Antibody mutations against the DUF2796 domain-containing protein

The target is a DUF2796 domain-containing protein from Alphaproteobacteria.

Target sequence: MKYLVFFLVLINISGYCDNHDNHHHEDHDHHHEDETKKKSLKAHQHGIGILNIAQQNNTIIFEFELPGYDVVGFEYKARKKEDVKKVKQAINTLSEYNNMFVINDEAKCKEKSNNSDIIIEGNHTEFRSKYILTCSNISNITKIKINYFETFSNSKKLNVNIVSKKIAKTYKLFSDNNIIKVKNYF

Starting antibody Fv, VH and VL, each numbered sequentially along its chain: VH: EVQLLESGGGVVQPGGSLRLSCAASGFDDDTPYSNWVRQAPGRGLEWVSAISGGGGNTYYADSVKGRFTISRDNSKNTLYLQMNSLRAEDTAVYYCAKQALEYIDGELRLGIYYWGQGTLVTVSS VL: DIVMTQSPLSLPVTPGEPASISCRSSQSLSFSFGRPKLDWYLQKPGQSPQLLIYLASNRFSGVPDRFSGSGSGTDFTLKISRVEAEDVGVYYCMQTNEHPYTFGQGTRLEIK

Every structure and every effect described here was computed at the modelled binding interface, and none was measured.

The first variant carried T31Y + G55E + Q99L, all in VH. Once these three mutations were in the sequence, affinity was predicted to be far lower than that of the parent sequence. T31, in CDR-H1, had no steady contact with the target, and Y31 only grazed target N92. G55, in CDR-H2, lay lightly against target E96, and E55 did the same. Q99, in CDR-H3, touched nothing steadily before or after it became leucine. The pose shifted, and VH Y33 lost its hydrogen bond to target E111, while the backbone of VH G54 lost its bond to E96. One plausible cause is that E55 placed a negative charge beside the negative E96, but the three mutations were not tested apart. The parent sequence stayed as it was.

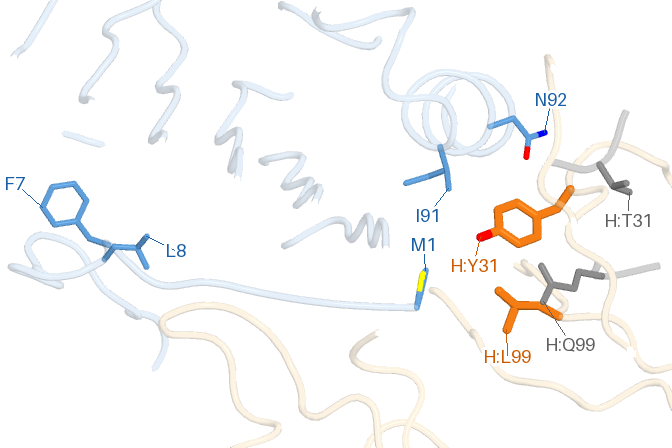
Close-up of VH T31Y and Q99L, with the old side chains in gray, the new ones in orange and target residues M1, F7, L8, I91 and N92 in blue. Dashes in these pictures mark polar contacts in a single prediction; the description keeps to bonds found in a majority of the models.

The next variant carried S30Y + F33L, both in CDR-L1 of VL. Computationally, it bound about as well as the parent sequence. S30 had no steady contact with the target, and neither did Y30. F33 had packed against target R128, whereas L33 made only slight contact with it. The antibody also settled in a different pose, so the two interfaces are hard to compare residue by residue. The smaller leucine gave up contact with R128 at no clear predicted cost, and the contacts do not show what made up for it. The parent sequence was kept.

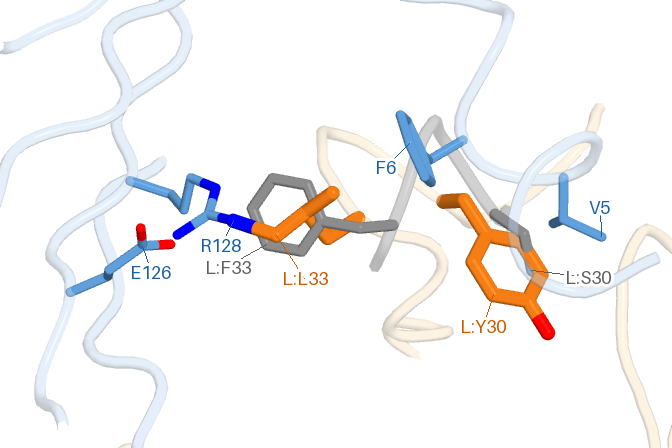
Close-up of VL F33L and S30Y, with the old binder laid onto the new pose and target residues V5, F6, E126 and R128 shown.

The third variant combined Y103K in VH with S32E + L55T in VL. The predicted outcome was a strongly destabilized complex with the target. In the parent sequence, Y103 of CDR-H3 packed among target A78, V84, V87 and I118, a largely hydrophobic patch. VL S32, in CDR-L1, and VL L55, in CDR-L2, had no steady contacts. The model of this variant was too uncertain to say where any of the new side chains went. A charged lysine would be expected to suit that hydrophobic patch poorly, although the two VL mutations may have contributed. The parent sequence was unchanged.

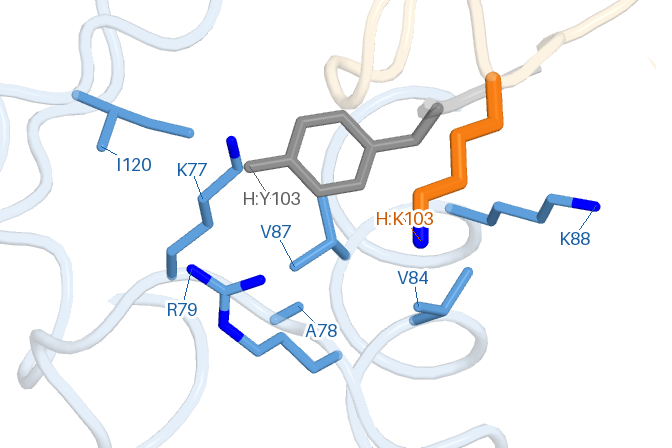
Close-up of VH Y103K, with target residues K77, A78, R79, V84, V87, K88 and I120 shown.

A single mutation followed in CDR-H3 of VH, L108W. It was predicted to make binding weaker than in the parent sequence. L108 had packed on target I91 and D117. W108 packed instead on V84, V87, K88 and I118, partly the same patch that VH Y103 used. As the pose shifted, Y103 lost its packing on V87 and I118, though its side chain gained a hydrogen bond to the backbone of A78. VH D105 lost its salt bridge with target K77, and VH L110 gained packing on I91 and S116. The larger tryptophan probably crowded Y103 out of part of its site. L108 was retained.

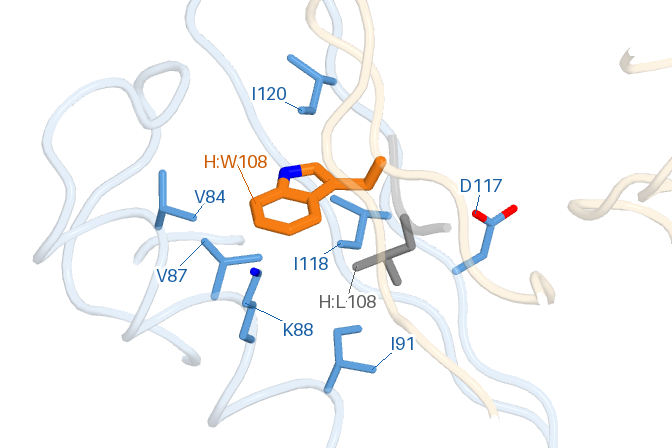
Close-up of VH L108W, with target residues V84, V87, K88, I91, D117, I118 and I120 shown.

The fifth variant changed Y59 in CDR-H2 of VH to arginine, Y59R. With this mutation in the sequence, affinity was predicted to be about unchanged. Y59 had hydrogen-bonded to target E111 and packed on it. R59 hydrogen-bonded to the backbone of E111 and packed on target K110. The pose shifted slightly in other places too, with VH N57 now packing on Y97 and VH Y103 on K88. Arginine's positive charge suits E111 but not the neighboring K110, which may be why the exchange came out even. The parent sequence kept its tyrosine.

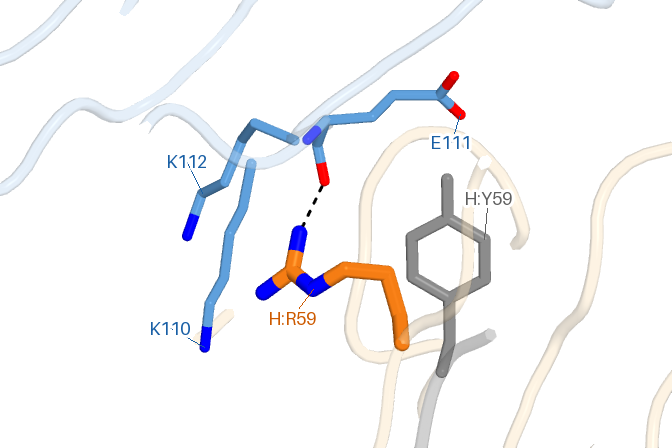
Close-up of VH Y59R, with target residues K110, E111 and K112 shown.

Next came G34Y, in CDR-L1 of VL. Computationally, the binder carrying it performed comparably to the parent sequence. G34 had no steady contact, while Y34 made many: a hydrogen bond to target E63 and packing on N115, S116, D117, R128 and K130. The pose shifted as these formed. So much new contact might be expected to help, yet no gain was predicted, and the contacts do not explain why. It is a reminder that added contact alone need not improve a predicted interface. The parent sequence was carried forward.

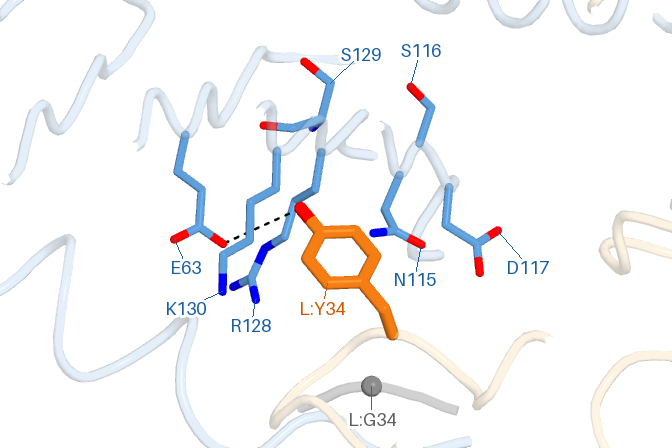
Close-up of VL G34Y, with target residues E63, N115, S116, D117, R128, S129 and K130 shown.

The seventh variant paired D29G in VH with R35Y in VL. The predicted outcome was a destabilized complex with the target. D29, in CDR-H1, had no steady contact, and G29 had none either. R35, in CDR-L1, had formed a salt bridge with target D117. Y35 could not replace that charge pairing and packed on target I119 instead, in a different pose. The lost salt bridge is a reasonable explanation, but the variant did not separate it from the change at position 29. Both original residues stayed.

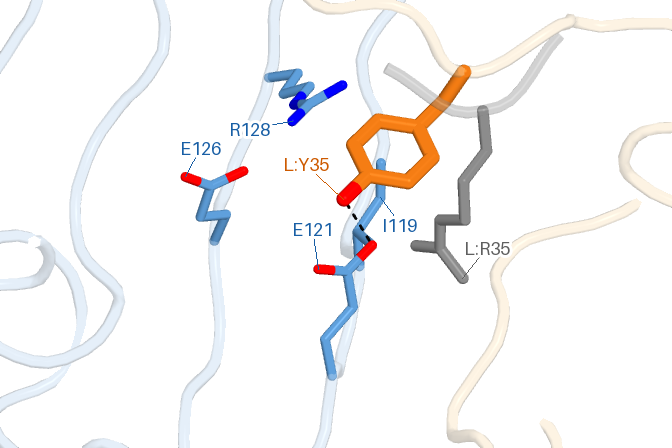
Close-up of VL R35Y, with the old binder laid onto the new pose and target residues I119, E121, E126 and R128 shown.

The eighth variant combined P32Y + I112M in VH with H99Q in VL. Together they were predicted to make binding stronger, and this variant became the new parent sequence. P32, in CDR-H1, had only grazed target N92 and S95, while Y32 packed on both. Position 112, in CDR-H3, had no steady contact before or after. Q99, in CDR-L3, kept the backbone-to-backbone hydrogen bond with target K112 that H99 had made. In the shifted pose VH D30 gained a salt bridge with target K88, while VH Y33 lost its hydrogen bond to E111. The larger, aromatic Y32 is the likeliest contributor, judging by the contacts, but no variant isolated it.

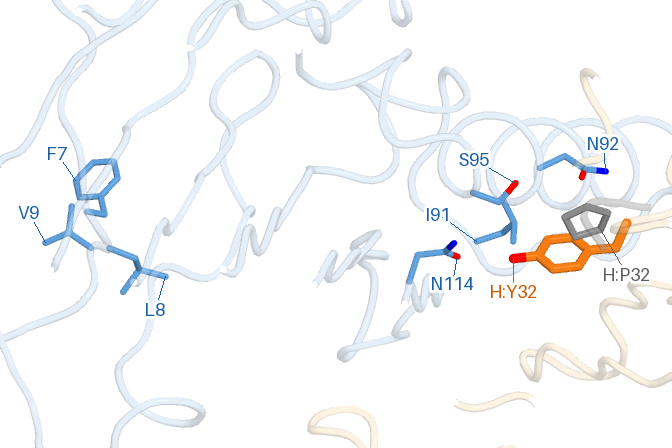
Close-up of VH P32Y, with target residues F7, L8, V9, I91, N92, S95 and N114 shown.

From this new parent sequence, the next variant carried D30T + T31N in VH and F31N in VL. With all three in place, affinity was predicted to be about unchanged. D30, in CDR-H1, had packed on and formed a salt bridge with target K88, and its backbone had hydrogen-bonded to N92. T30 kept a hydrogen bond to K88, and the backbone of N31 now bonded to N92, where T31 had made only light contact. In CDR-L1, F31 had lightly touched S113, N115 and I132, and N31 touched only N115. The polar replacements may have preserved enough of the CDR-H1 contacts to offset the lost charge pairing. The parent sequence remained.

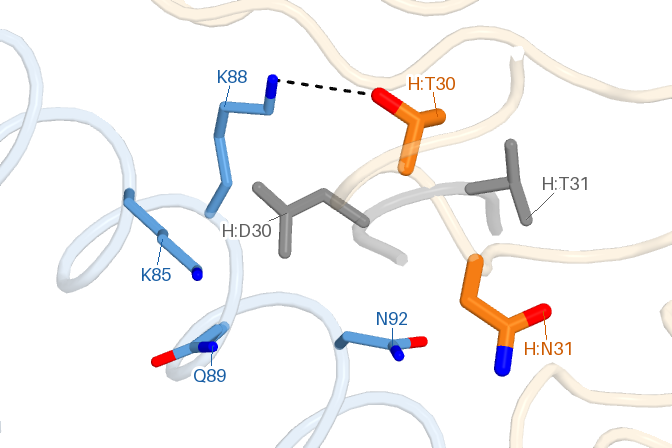
Close-up of VH D30T and T31N, with target residues K85, K88, Q89 and N92 shown.

Another triple variant carried D30E + T31G + L101V, all in VH. Computationally, it bound comparably to the parent sequence. E30 kept the negative charge but made no steady contact, so the salt bridge with target K88 was gone. G31 lay lightly near N92 and S95. In CDR-H3, L101 had packed on K88 and I91, and the smaller V101 packed on I91 alone. Elsewhere, VH N57 gained packing on Y97 and VH Y59 on E111. Those gains may have balanced the losses. None of the three mutations was carried forward.

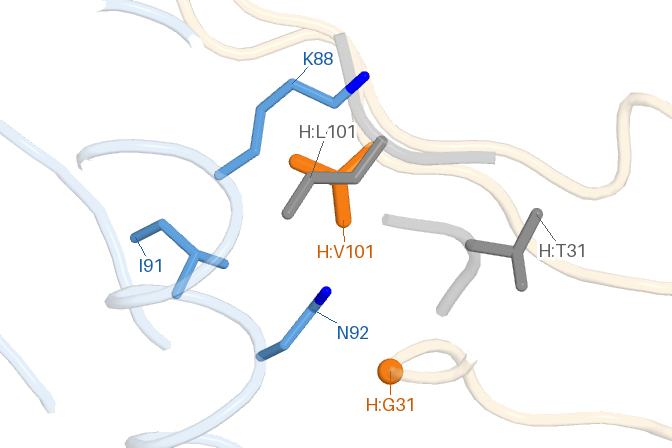
Close-up of VH L101V and T31G, with target residues K88, I91 and N92 shown.

F33L in CDR-L1 of VL was then tried alone. The predicted outcome was a complex with the target left about as stable as before. In the current parent sequence, F33 packed on N115, D117, R128, S129 and K130. L33 gave up all of these and packed on target I119. Leucine is also hydrophobic, and its new hydrophobic neighbor may have compensated for the lost contacts. F33 was kept.

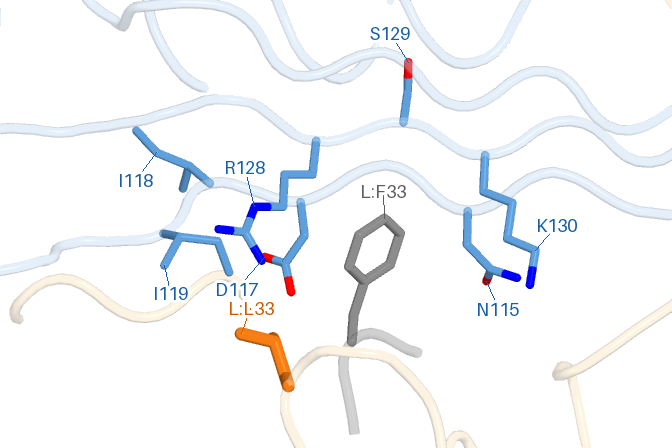
Close-up of VL F33L, with target residues N115, D117, I118, I119, R128, S129 and K130 shown.

The twelfth variant joined N57T in VH to F33E in VL. The pair was predicted to make binding no different, to within a small margin. N57, in CDR-H2, had lightly touched target E96, Y97 and N98, and T57 lightly touched E96 and E111. E33 replaced the broad packing of F33 with a salt bridge to target R128. The pose shifted, and VL K37 lost its hydrogen bond to the backbone of N114. The new pairing of opposite charges may have made up for the lost packing. The parent sequence stayed in place.

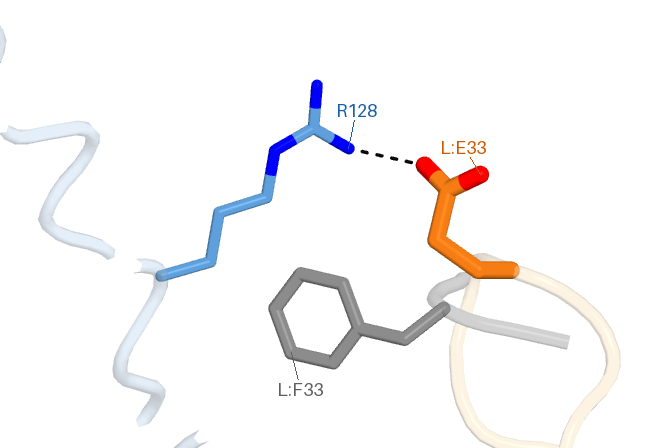
Close-up of VL F33E, with the old binder laid onto the new pose and target residue R128 shown.

A single mutation came next in CDR-H2 of VH, G56R. Once it was in the sequence, affinity was predicted to be higher, and the variant became the new parent sequence. G56 had offered only a backbone hydrogen bond to target E96. R56 packed on E96 and N98 and hydrogen-bonded to N99. Its neighbor N57 also gained packing on Y97 and a hydrogen bond to N98. A long, positively charged side chain suits a surface containing the acidic E96 and polar asparagines. As the only change, G56R accounts for the predicted gain.

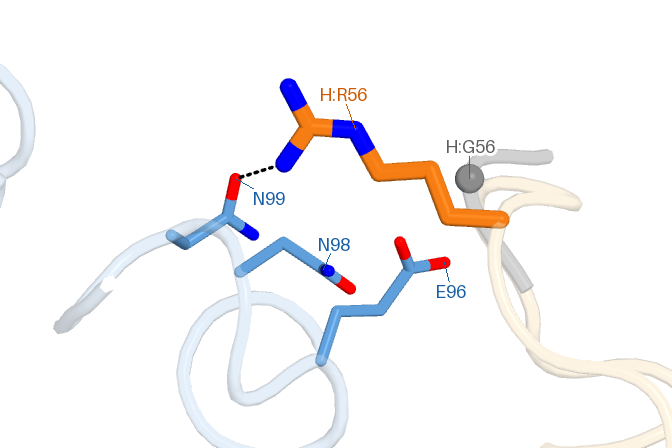
Close-up of VH G56R, with target residues E96, N98 and N99 shown.

The following variant combined G106L in VH with R35T in VL. Computationally, it compared very unfavorably with the parent sequence. G106, in CDR-H3, had lightly touched target K77 and I120, and L106 lightly touched K77 and R79. VL R35 no longer had a steady contact in this parent sequence, and T35 had none either. Nearby, VH D105 lost its salt bridge with K77 and VH Y103 its packing on I118. The backbone of VH T31 also lost its bond to N92, while Y59 gained packing on E111. The bulkier L106 may have disturbed its neighbors in CDR-H3, but the mutations were not separated. Neither was kept.

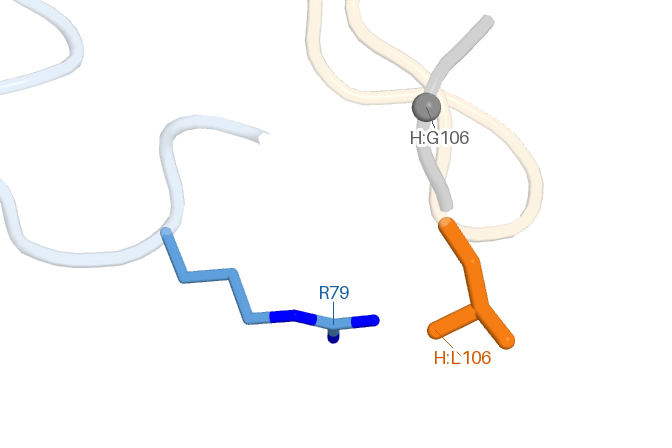
Close-up of VH G106L, with the old binder laid onto the new pose and target residue R79 shown.

Next, S52V + D105T were introduced in VH. The predicted outcome was a strongly destabilized complex with the target. S52, in CDR-H2, had hydrogen-bonded to target E96 and packed on it, while V52 only grazed S95. D105, in CDR-H3, had held a salt bridge with K77, and T105 made no steady contact. The pose was different as well. Valine's side chain cannot hydrogen-bond and threonine carries no charge, so both polar links were lost, though their separate costs are unknown. The parent sequence was unchanged.

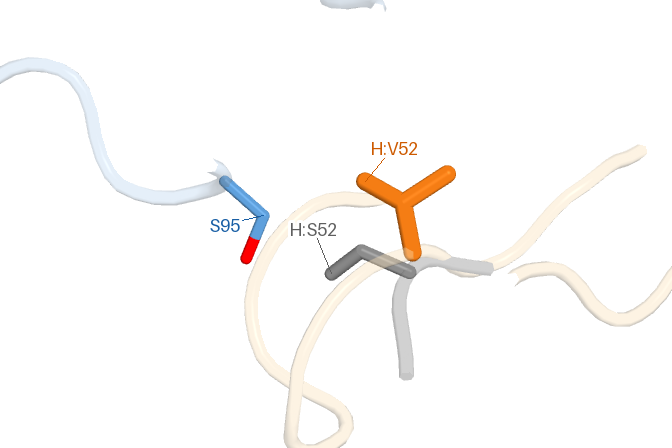
Close-up of VH S52V, with the old binder laid onto the new pose and target residue S95 shown.

Another VH pair followed, Y32L + S52H. It was predicted to make binding weaker. Y32 had packed on target N92 and S95, but L32 made no steady contact. H52 hydrogen-bonded to and packed on S95, giving up the contacts S52 had made with E96. In the shifted pose, the backbones of T31 and G54 lost their bonds to N92 and E96, and the side chain of Y33 lost its bond to the backbone of S95. Leucine lacks tyrosine's aromatic ring and hydroxyl, which may explain its poorer fit beside these polar residues. The parent sequence kept both Y32 and S52.

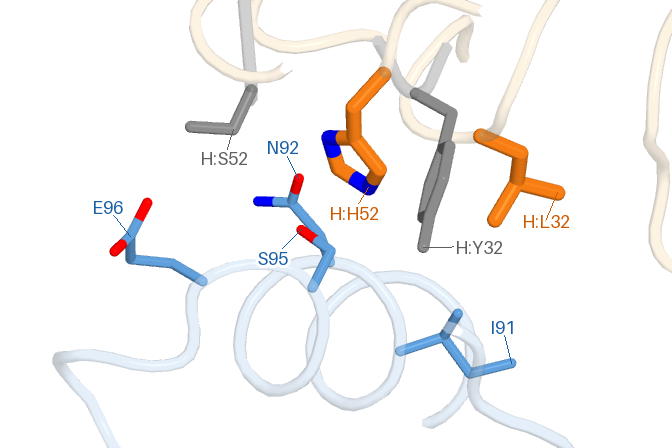
Close-up of VH Y32L and S52H, with target residues I91, N92, S95 and E96 shown.

The next variant carried G53K + N57S, both in CDR-H2 of VH. With both in the sequence, affinity was predicted to be higher, and the variant became the parent sequence. G53 had only grazed target E96, while K53 packed on N92. S57 gave up N57's packing on Y97 and hydrogen bond to N98, keeping light contact with S95, E96 and E111. The backbone of R56 gained a hydrogen bond to E96 as that of G54 lost one, and Y59 gained packing on E111. A positive charge at position 53, in this acidic neighborhood, may have helped, but the pair was not split.

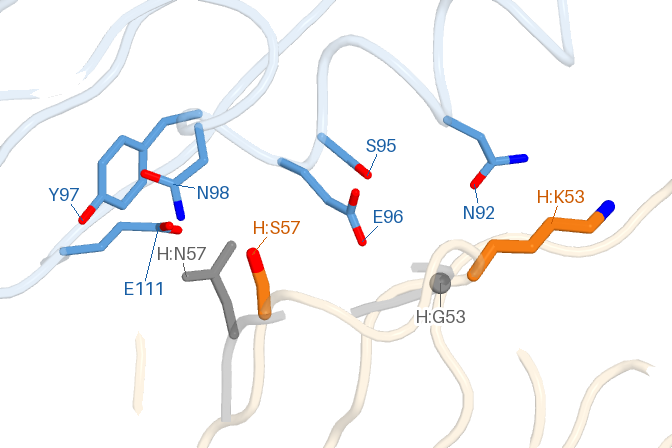
Close-up of VH N57S and G53K, with target residues N92, S95, E96, Y97, N98 and E111 shown.

That last variant was the best overall, with predicted binding far stronger than the starting antibody's. It carried P32Y + G53K + G56R + N57S + I112M in VH and H99Q in VL.

Final antibody Fv, VH and VL: VH: EVQLLESGGGVVQPGGSLRLSCAASGFDDDTYYSNWVRQAPGRGLEWVSAISKGGRSTYYADSVKGRFTISRDNSKNTLYLQMNSLRAEDTAVYYCAKQALEYIDGELRLGMYYWGQGTLVTVSS VL: DIVMTQSPLSLPVTPGEPASISCRSSQSLSFSFGRPKLDWYLQKPGQSPQLLIYLASNRFSGVPDRFSGSGSGTDFTLKISRVEAEDVGVYYCMQTNEQPYTFGQGTRLEIK

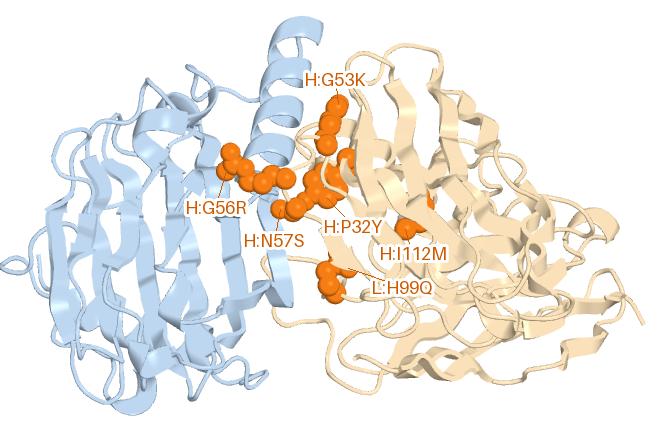
The whole final complex, with the target in pale blue, the binder in pale orange and the side chains that differ from the start as orange spheres.

For this target, the predictions favor a CDR-H2 that is polar and positively charged where it faces E96. Arginine at VH 56 has the clearest support, because it was tested alone. Lysine at 53 looked useful but arrived with N57S. Serine at 52 is worth keeping for its contacts with E96: both replacements came out worse, each alongside another mutation. An acidic residue at 55 is best avoided, with the same caution. At 59, tyrosine and arginine were predicted to serve about equally well.

In CDR-H3, the predictions favor an aromatic residue at 103 for the hydrophobic patch of A78, V84, V87 and I118, and leucine rather than tryptophan at 108. An acid at 105 can pair with K77, and glycine at 106 seems safer than leucine, though the variants testing 103, 105 and 106 all carried other changes. Valine was tolerated at 101 in a combined variant.

In CDR-H1, tyrosine at 32 suits N92 and S95 better than proline or leucine appeared to, again in combinations. Position 30 was tolerant: its salt bridge with K88 could be lost without a clear predicted penalty.

In VL, position 33 accepted phenylalanine, leucine or glutamate with little predicted difference. Both variants that replaced R35 came out worse, but each had a second mutation, and R35 made no steady contact in the final model, so its role is unsettled. VL K37, N97, E98 and Q99 also contact the strand around K112 to N115, and the first three were never varied. Overall, the predictions favor matching charge and polarity to each patch over simply adding bulk.